Q: The target is a DUF2004 domain-containing protein from Bacillaceae: MESIQLFTKFMGLHADTAIDERKISFESTELYQDEIDEKLIPIMHLKQLPNPIQFDTLLYEDDKGNDWIAGIVVNPATNVREYIVLIHNGQPIVNEFLL

The starting binder is a nanobody, numbered sequentially rather than by an antibody scheme: QVQLQESGGGLVQPGGSLRLSCAASGSGHTIIIVGWYRQTPGNQRELVATINVFRAIRYADSLKGRFTISRENAENTVYLQMNSLKPEDTAIYYCKYQTGGEDGEDNGYWGQGTQVTVSS

In silico complex, binder last:
């Protein structure tokens, strides 16, 4: 539901690391679709998303030094979280719809 | 392979400004994080600023408000605007690009550095 809970959930599915939510950085950002690499979000998925796209962008560094970045697409009219990209140590490991 | 070219360094008086640029060229990898780091003799490199693929920005706390990172999408160029420069900002400034390559390891590419000297 909330972007922080989604981030924590997806990190937990991919790593066995204790997560300290107080260390999570949060920023709202906005990108036009032509600024998004197809390796990050495939074109077939982008066609189903708004343009521009509002992201809740979350960053976390775990106690082992691993970097986590999430971009969560938020529909500005409904406040629904529609899509997640999860990046672990520079590798996009999740790019899927949430609905 | 990504190749990085830094420019914009030089000598400037205290209170002055410089704009560093870092241009990336090479194979079309997705760039995940771009940042600037700096190093003084006898010390480890320290973070200055990063901007990620979603345009979220991180600054070292002591530099927030004086330095601004930005990215120009069309040319894969990252800028560091440095204002109100102080002698303690004297350092070699390095850009770093991190890509989402298939190598499986942390694939950071470093520039060779550009000298910034703040002195009367």
């Amino acid at each position: 539901m909330e972007s922080i809970q989604l981030f924590t959930k997806f990190m937990g599915l991919h790593a066995d690391t204790a997560i300290d939510e107080r260390k999570i950085s949060f920023e709202s950002t906005e990108l036009y679709q032509d600024e998004i690499d197809e390796k990050l979000i495939p074109i077939m998925h982008l066609k189903q998303l708004p343009n521009p796209i509002q992201f809740d962008t979350l960053l976390y560094e775990d106690d082992k030094g691993n970097d986590w970045i999430a971009g969560i697409v938020v529909n500005p009219a409904t406040n629904v979280r529609e899509y997640i990209v999860l990046i672990h140590n520079g590798q996009p490991i999740v790019n899927e719809f949430l609905l | 392979q990504v190749q990085l070219q830094e420019s914009g360094g030089g000598l400037v008086q205290p209170g002055g400004s410089l704009r560093l640029s870092c241009a990336a060229s090479g194979s079309g990898h997705t760039i995940i994080i771009v940042g600037w780091y700096r190093q003084t003799p006898g010390n480890q490199r320290e973070l200055v600023a990063t901007i990620n693929v979603f345009r979220a920005i991180r600054y070292a706390d002591s530099l927030k408000g004086r330095f601004t990172i930005s990215r120009e999408n069309a040319e894969n160029t990252v800028y560091l605007q440095m204002n109100s420069l102080k002698p303690e900002d004297t350092a070699i400034y390095y850009c770093k690009y991190q890509t989402g390559g298939e190598d499986g390891e942390d694939n950071g590419y470093w520039g060779q550095g550009t000298q910034v000297t703040v002195s009367s």

How does it sit?

A: In CDR2, F54 nestles among target L40, F55, T57, I69, A70, G71, V85 and I87, and the backbones of binder F54 and I57 hydrogen-bond to target T29 and E27, respectively. CDR1 lies against target D37, I69, I87 and G90. All structures and outcomes here are computed predictions, not measurements. Each variant builds on and is compared with the best design so far, and only improvements carry forward.

Q: How would I33F with V53I change engagement with the target?

A: It weakens predicted engagement. Binder I33 rests on target I69, whereas the bulkier phenylalanine finds no steady partner. Position 53 meets target L40 either way.

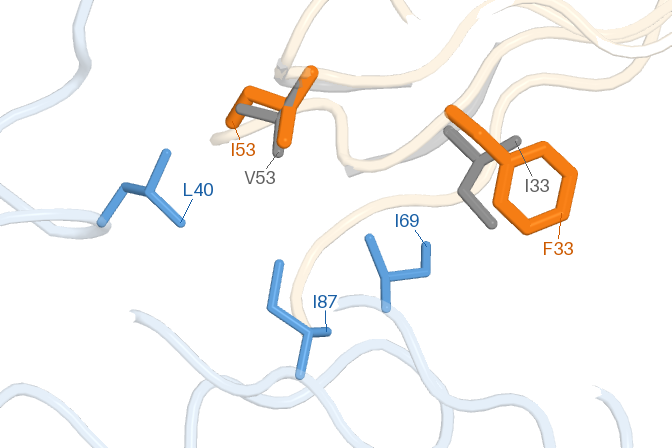
V53I and I33F, with old side chains gray, new ones orange, and target L40, I69 and I87 blue. Here and below, any dashes link polar atoms that lie close in one sampled model; the description keeps to bonds found in a majority of the models.

Q: Is binding enhanced by R55L with T99V?

A: No, predicted binding is diminished. Leucine keeps arginine's contact with target L31, and valine loses only a faint touch on target G90, so the contacts explain little.

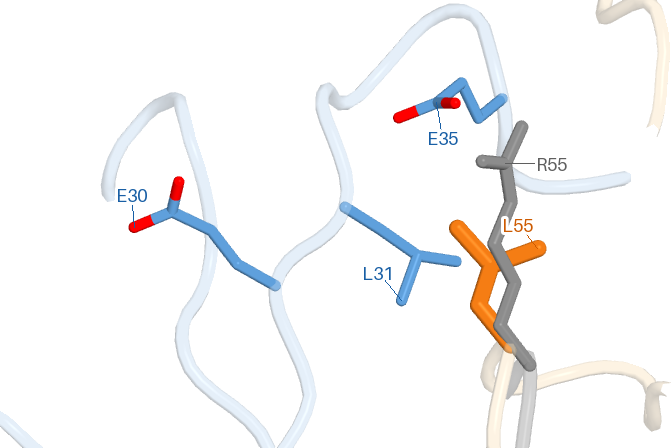
R55L with target E30, L31 and E35.

Q: How would you classify F54Y with G101A?

A: Strongly affinity-reducing in the prediction, with no reliable pose. Tyrosine's hydroxyl may suit the largely hydrophobic pocket poorly, though the mutation near target Q91 could contribute.

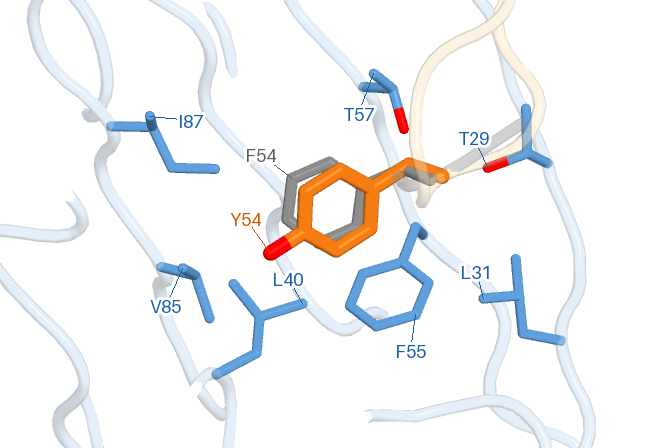
F54Y laid onto the earlier pose, with target L40, F55, V85 and I87.

Q: What do R55V and Q98Y do to engagement?

A: They greatly weaken modelled engagement. Binder R55 ordinarily leans on target L31, and Q98 grazes target N89 and G90. The variant cannot be placed confidently, leaving the cause unclear.

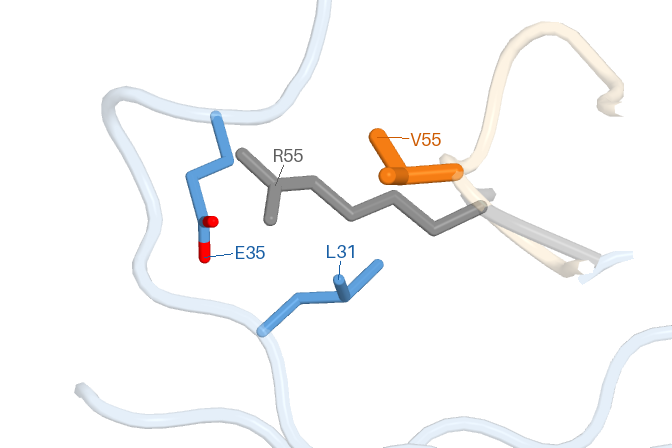
R55V with target L31 and E35.

Q: Does I32L with F54L enhance binding?

A: No, expected binding falls sharply, and no dependable pose emerges. Both leucines remain hydrophobic, so shape may matter, either in F54's pocket or where binder I32 meets target I87 and G90.

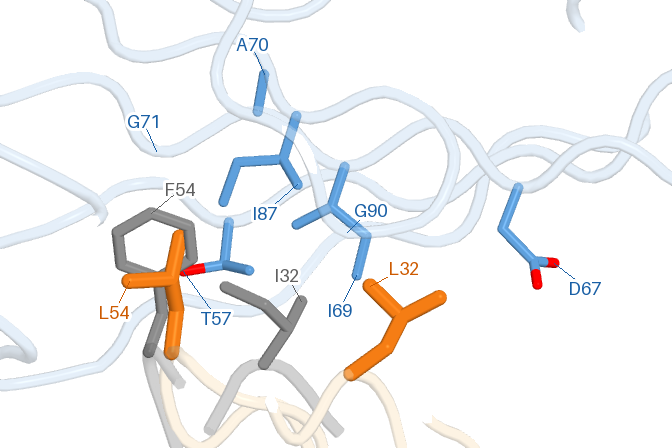
F54L and I32L with target T57, I69, I87 and G90.

Q: Where does I33T with F54V fall on affinity?

A: Predicted affinity is greatly reduced, and the placement is uncertain. Valine probably underfills the pocket, while threonine puts a polar group where binder I33 meets target I69.

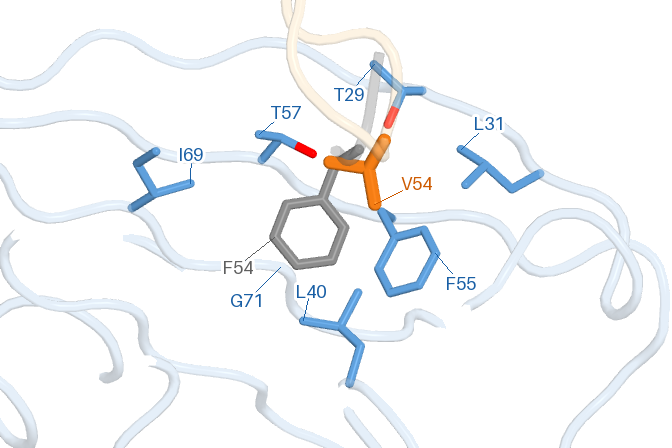
F54V laid onto the earlier pose, with target L40, F55, T57 and I69.

Q: How would A56Q with T99Y alter engagement?

A: Computed engagement weakens. Glutamine retains alanine's packing against target E27 and T57 and hydrogen-bonds to the backbone of target S25. Position 99 still skims target G90, and binder N52 settles against target I69. These contacts don't explain the decline.

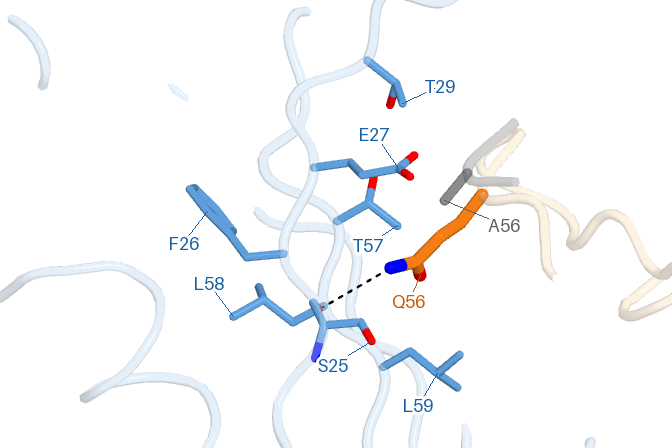
A56Q with target S25, E27 and T57.

Q: Is binding improved by I32Q with I57M?

A: No, it is predicted to diminish. Residue 32 trades target I87 for I69, the pose shifts, and binder T30 lets go of target D37. Methionine preserves the backbone bond to target E27. A polar glutamine may be a poor match for this hydrophobic patch.

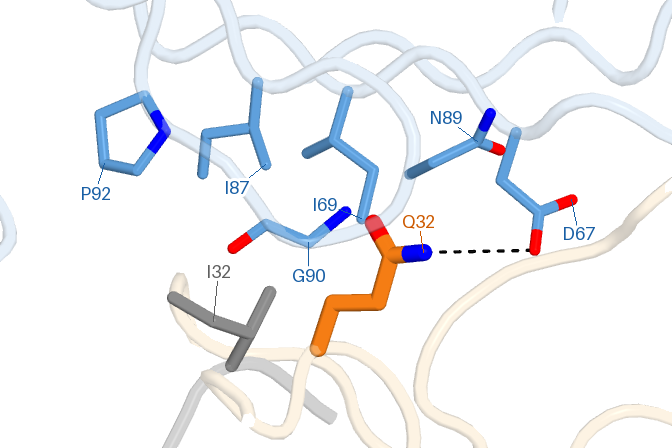
I32Q with target I69, I87 and G90.

Q: How does I32Q with G100T classify?

A: As strongly affinity-reducing, by prediction, with no trustworthy pose. Binder G100 lies lightly against target G90, Q91 and P92, where threonine might add crowding to the loss of isoleucine's packing.

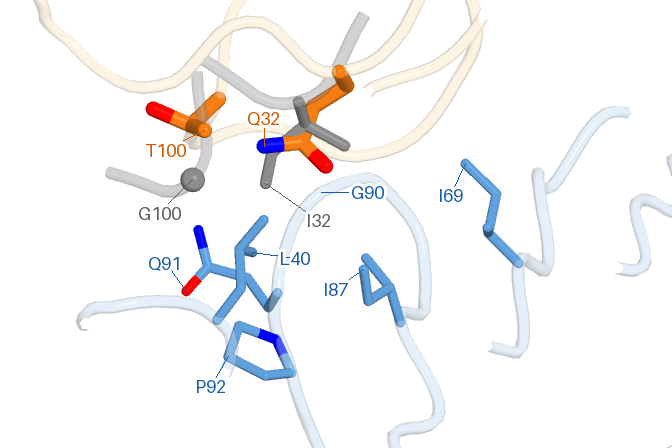
I32Q and G100T with target I87, G90, Q91 and P92.

Q: Would Q98L with G101A change engagement?

A: Predicted engagement stays about the same. Glancing contacts become firmer, with L98 against target G90 and the A101 backbone bonded to target Q91, but bring no evident benefit.

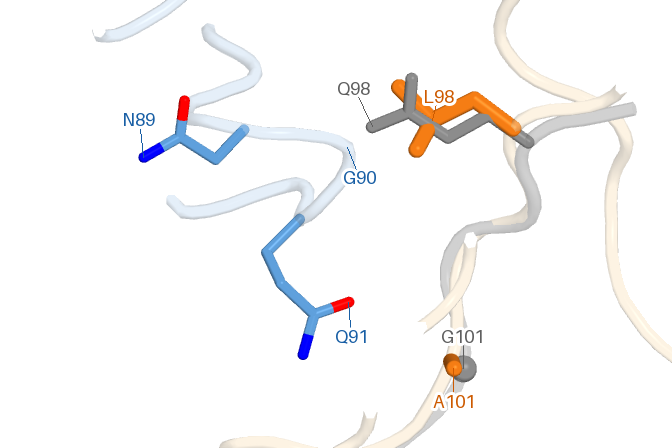
Q98L and G101A with target N89, G90 and Q91.

Q: Do V34S and N52D enhance binding?

A: No, modelled binding is essentially unaltered. Position 34 has no steady partner either way, and 52 still only brushes target T57 and I69. Binder R58 gains a hydrogen bond to target S25, perhaps offsetting the lost bond between binder I57 and target E27.

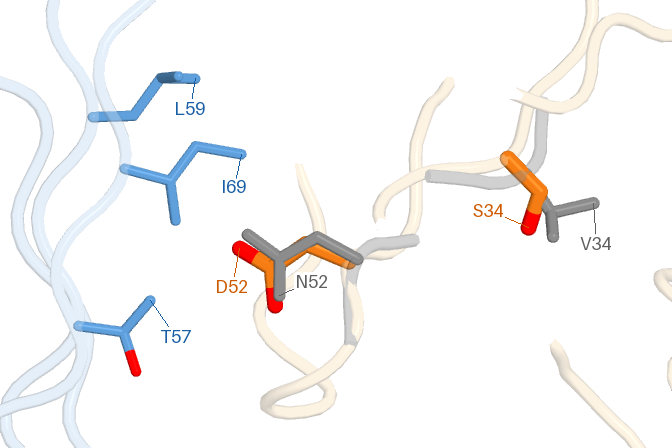
N52D and V34S with target T57, L59 and I69.

Q: Is H29G with I33Q affinity-enhancing, affinity-reducing or neutral?

A: Affinity-enhancing in the prediction, so it becomes the best design so far. Position 29 has no steady contact before or after, residue 33 eases off target I69, and binder T30 loses its hydrogen bond to target D37. The contacts don't account for the gain, though glycine might let CDR1 relax.

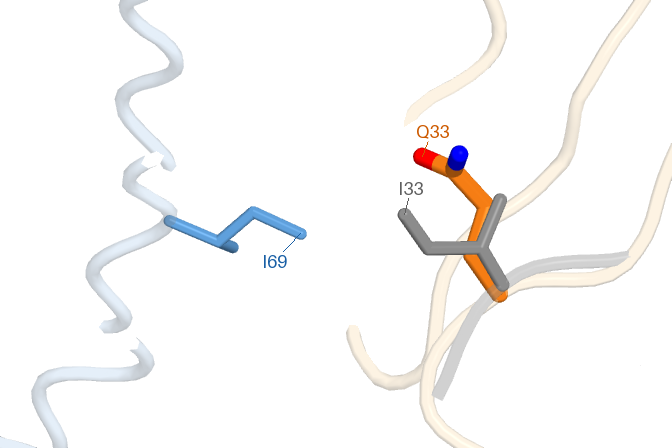
I33Q with target I69.

Q: How would I32W with I57H affect engagement?

A: It weakens expected engagement. Tryptophan keeps isoleucine's contacts with target I87, G90 and P92, reaches L40 and hydrogen-bonds to G90's backbone. Histidine adds a bond to target E27. Binder T30 regains its bond to target D37, and binder R58 meets target L59 and pairs with E61. Strain or the cost of burying polar groups may outweigh these additions.

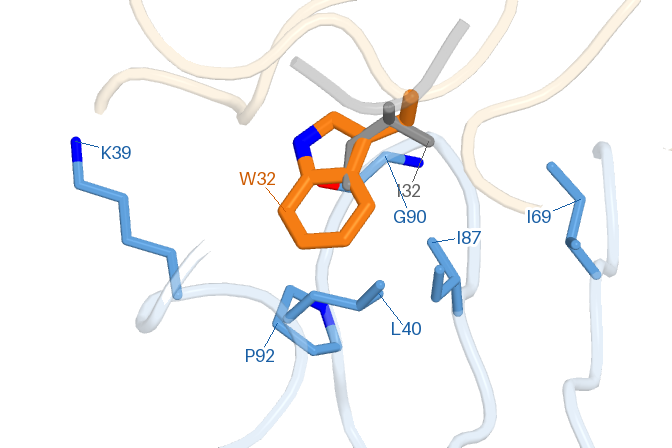
I32W with target L40, I87, G90 and P92.

Q: Is binding enhanced by T30I with Q98R?

A: Yes, predicted binding is enhanced, and both mutations carry forward. Where threonine rests only on target D37, isoleucine also reaches K39 and L40. Residue 98 goes from grazing target N89 and G90 to a salt bridge with target D67. Broader hydrophobic packing and charge pairing could each help.

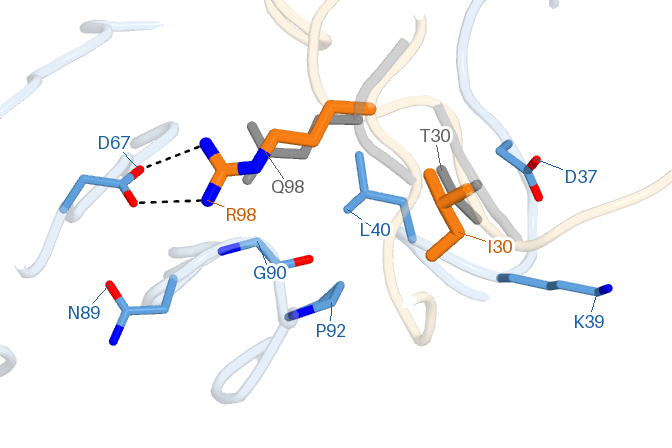
T30I and Q98R with target D37, K39, L40 and D67.

Q: How would you class F54I with I57T?

A: Strongly affinity-reducing as computed, with no convincing pose. Branched isoleucine probably cannot fill the pocket as a flat ring does, although threonine might also disturb the backbone bond to target E27.

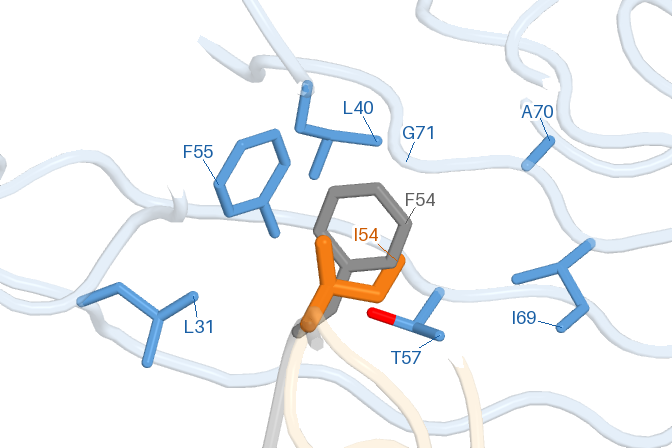
F54I with target L40, F55, T57 and I69.

Q: What happens to engagement with R55G and E102S?

A: It is predicted to stay roughly level. Glycine gives up arginine's packing on target L31 and its current salt bridge to target E35, and binder R58 parts from target E27. Position 102 still skims target Q91. Those salt bridges appear dispensable here.

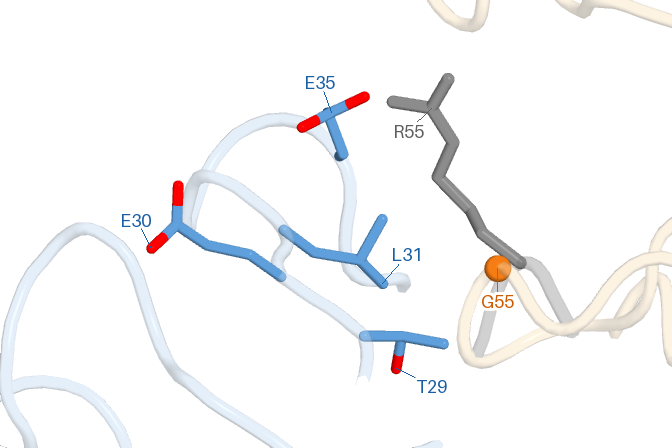
R55G with target T29, L31 and E35.

Q: Does F54W with R58H improve binding?

A: No, modelled binding is greatly diminished. Tryptophan stays in the pocket but loses target I69, and histidine drops the salt bridge to target E27. The pose shifts, separating binder I32 from target I87 and breaking binder I57's backbone bond. The larger ring may be displacing its neighbours.

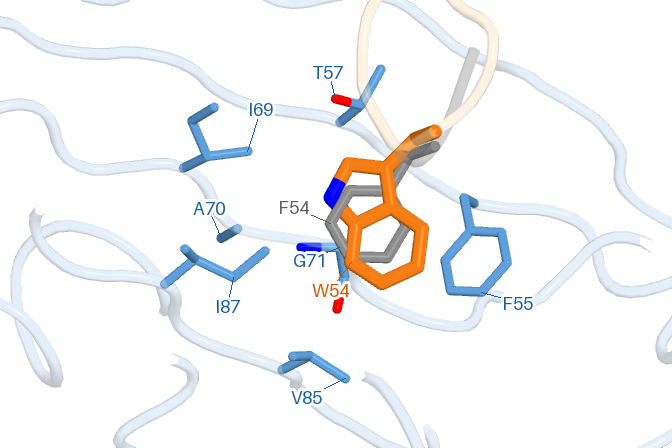
F54W with target F55, I69, V85 and I87.

Q: Which class fits R55G with D106Y?

A: Affinity-enhancing, by prediction, and both are kept. Glycine again gives up target L31 and E35. Binder D106 has no steady partner, but tyrosine hydrogen-bonds to target D67 and lies against D67, N89 and G90. Binder G101 also gains a backbone-to-backbone bond with target G90. Since R55G is neutral alongside E102S, the new CDR3 contacts are a plausible explanation, though D106Y is never tested alone.

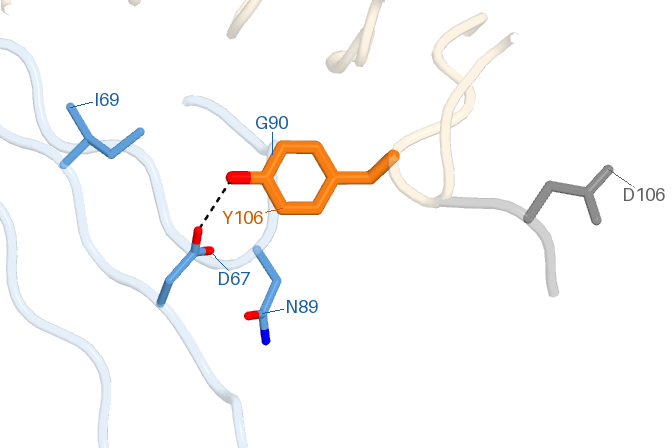
D106Y, with the old binder laid onto the new pose, beside target D67, I69, N89 and G90.

Q: Which design is best overall?

A: The one carrying H29G, T30I, I33Q, R55G, Q98R and D106Y, predicted to bind far better than the start through a confidently modelled interface: QVQLQESGGGLVQPGGSLRLSCAASGSGGIIIQVGWYRQTPGNQRELVATINVFGAIRYADSLKGRFTISRENAENTVYLQMNSLKPEDTAIYYCKYRTGGEDGEYNGYWGQGTQVTVSS

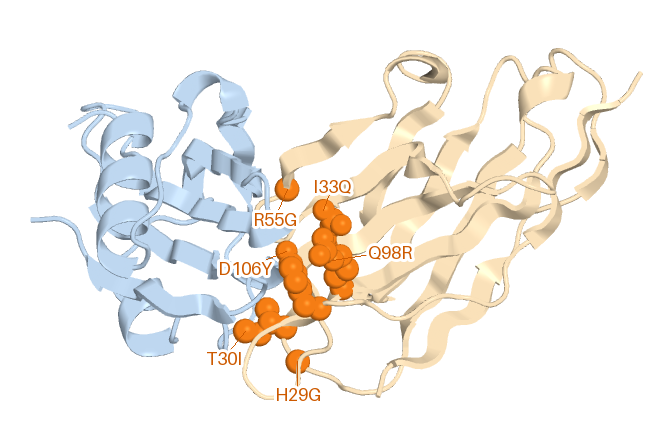
The final complex, with the target pale blue, the binder pale orange, and side chains that differ from the start as orange spheres.

Q: What does this target want from a binder?

A: The predictions favor phenylalanine at binder position 54 in the hydrophobic pocket, supported by isoleucine at 32 against target I87 and at 30 against target D37, K39 and L40. They favor keeping a small alanine at 56 beside target E27 and T57, with binder I57's backbone bonded to E27. In CDR3, they favor tyrosine at 106 against target D67, N89 and G90, and backbone bonds from binder G101 to target G90 and Q91.

They disfavor smaller, larger or more polar replacements for F54, and leucine, glutamine or tryptophan at 32, although each comes paired with another mutation. Extra contacts alone do not ensure better predicted binding.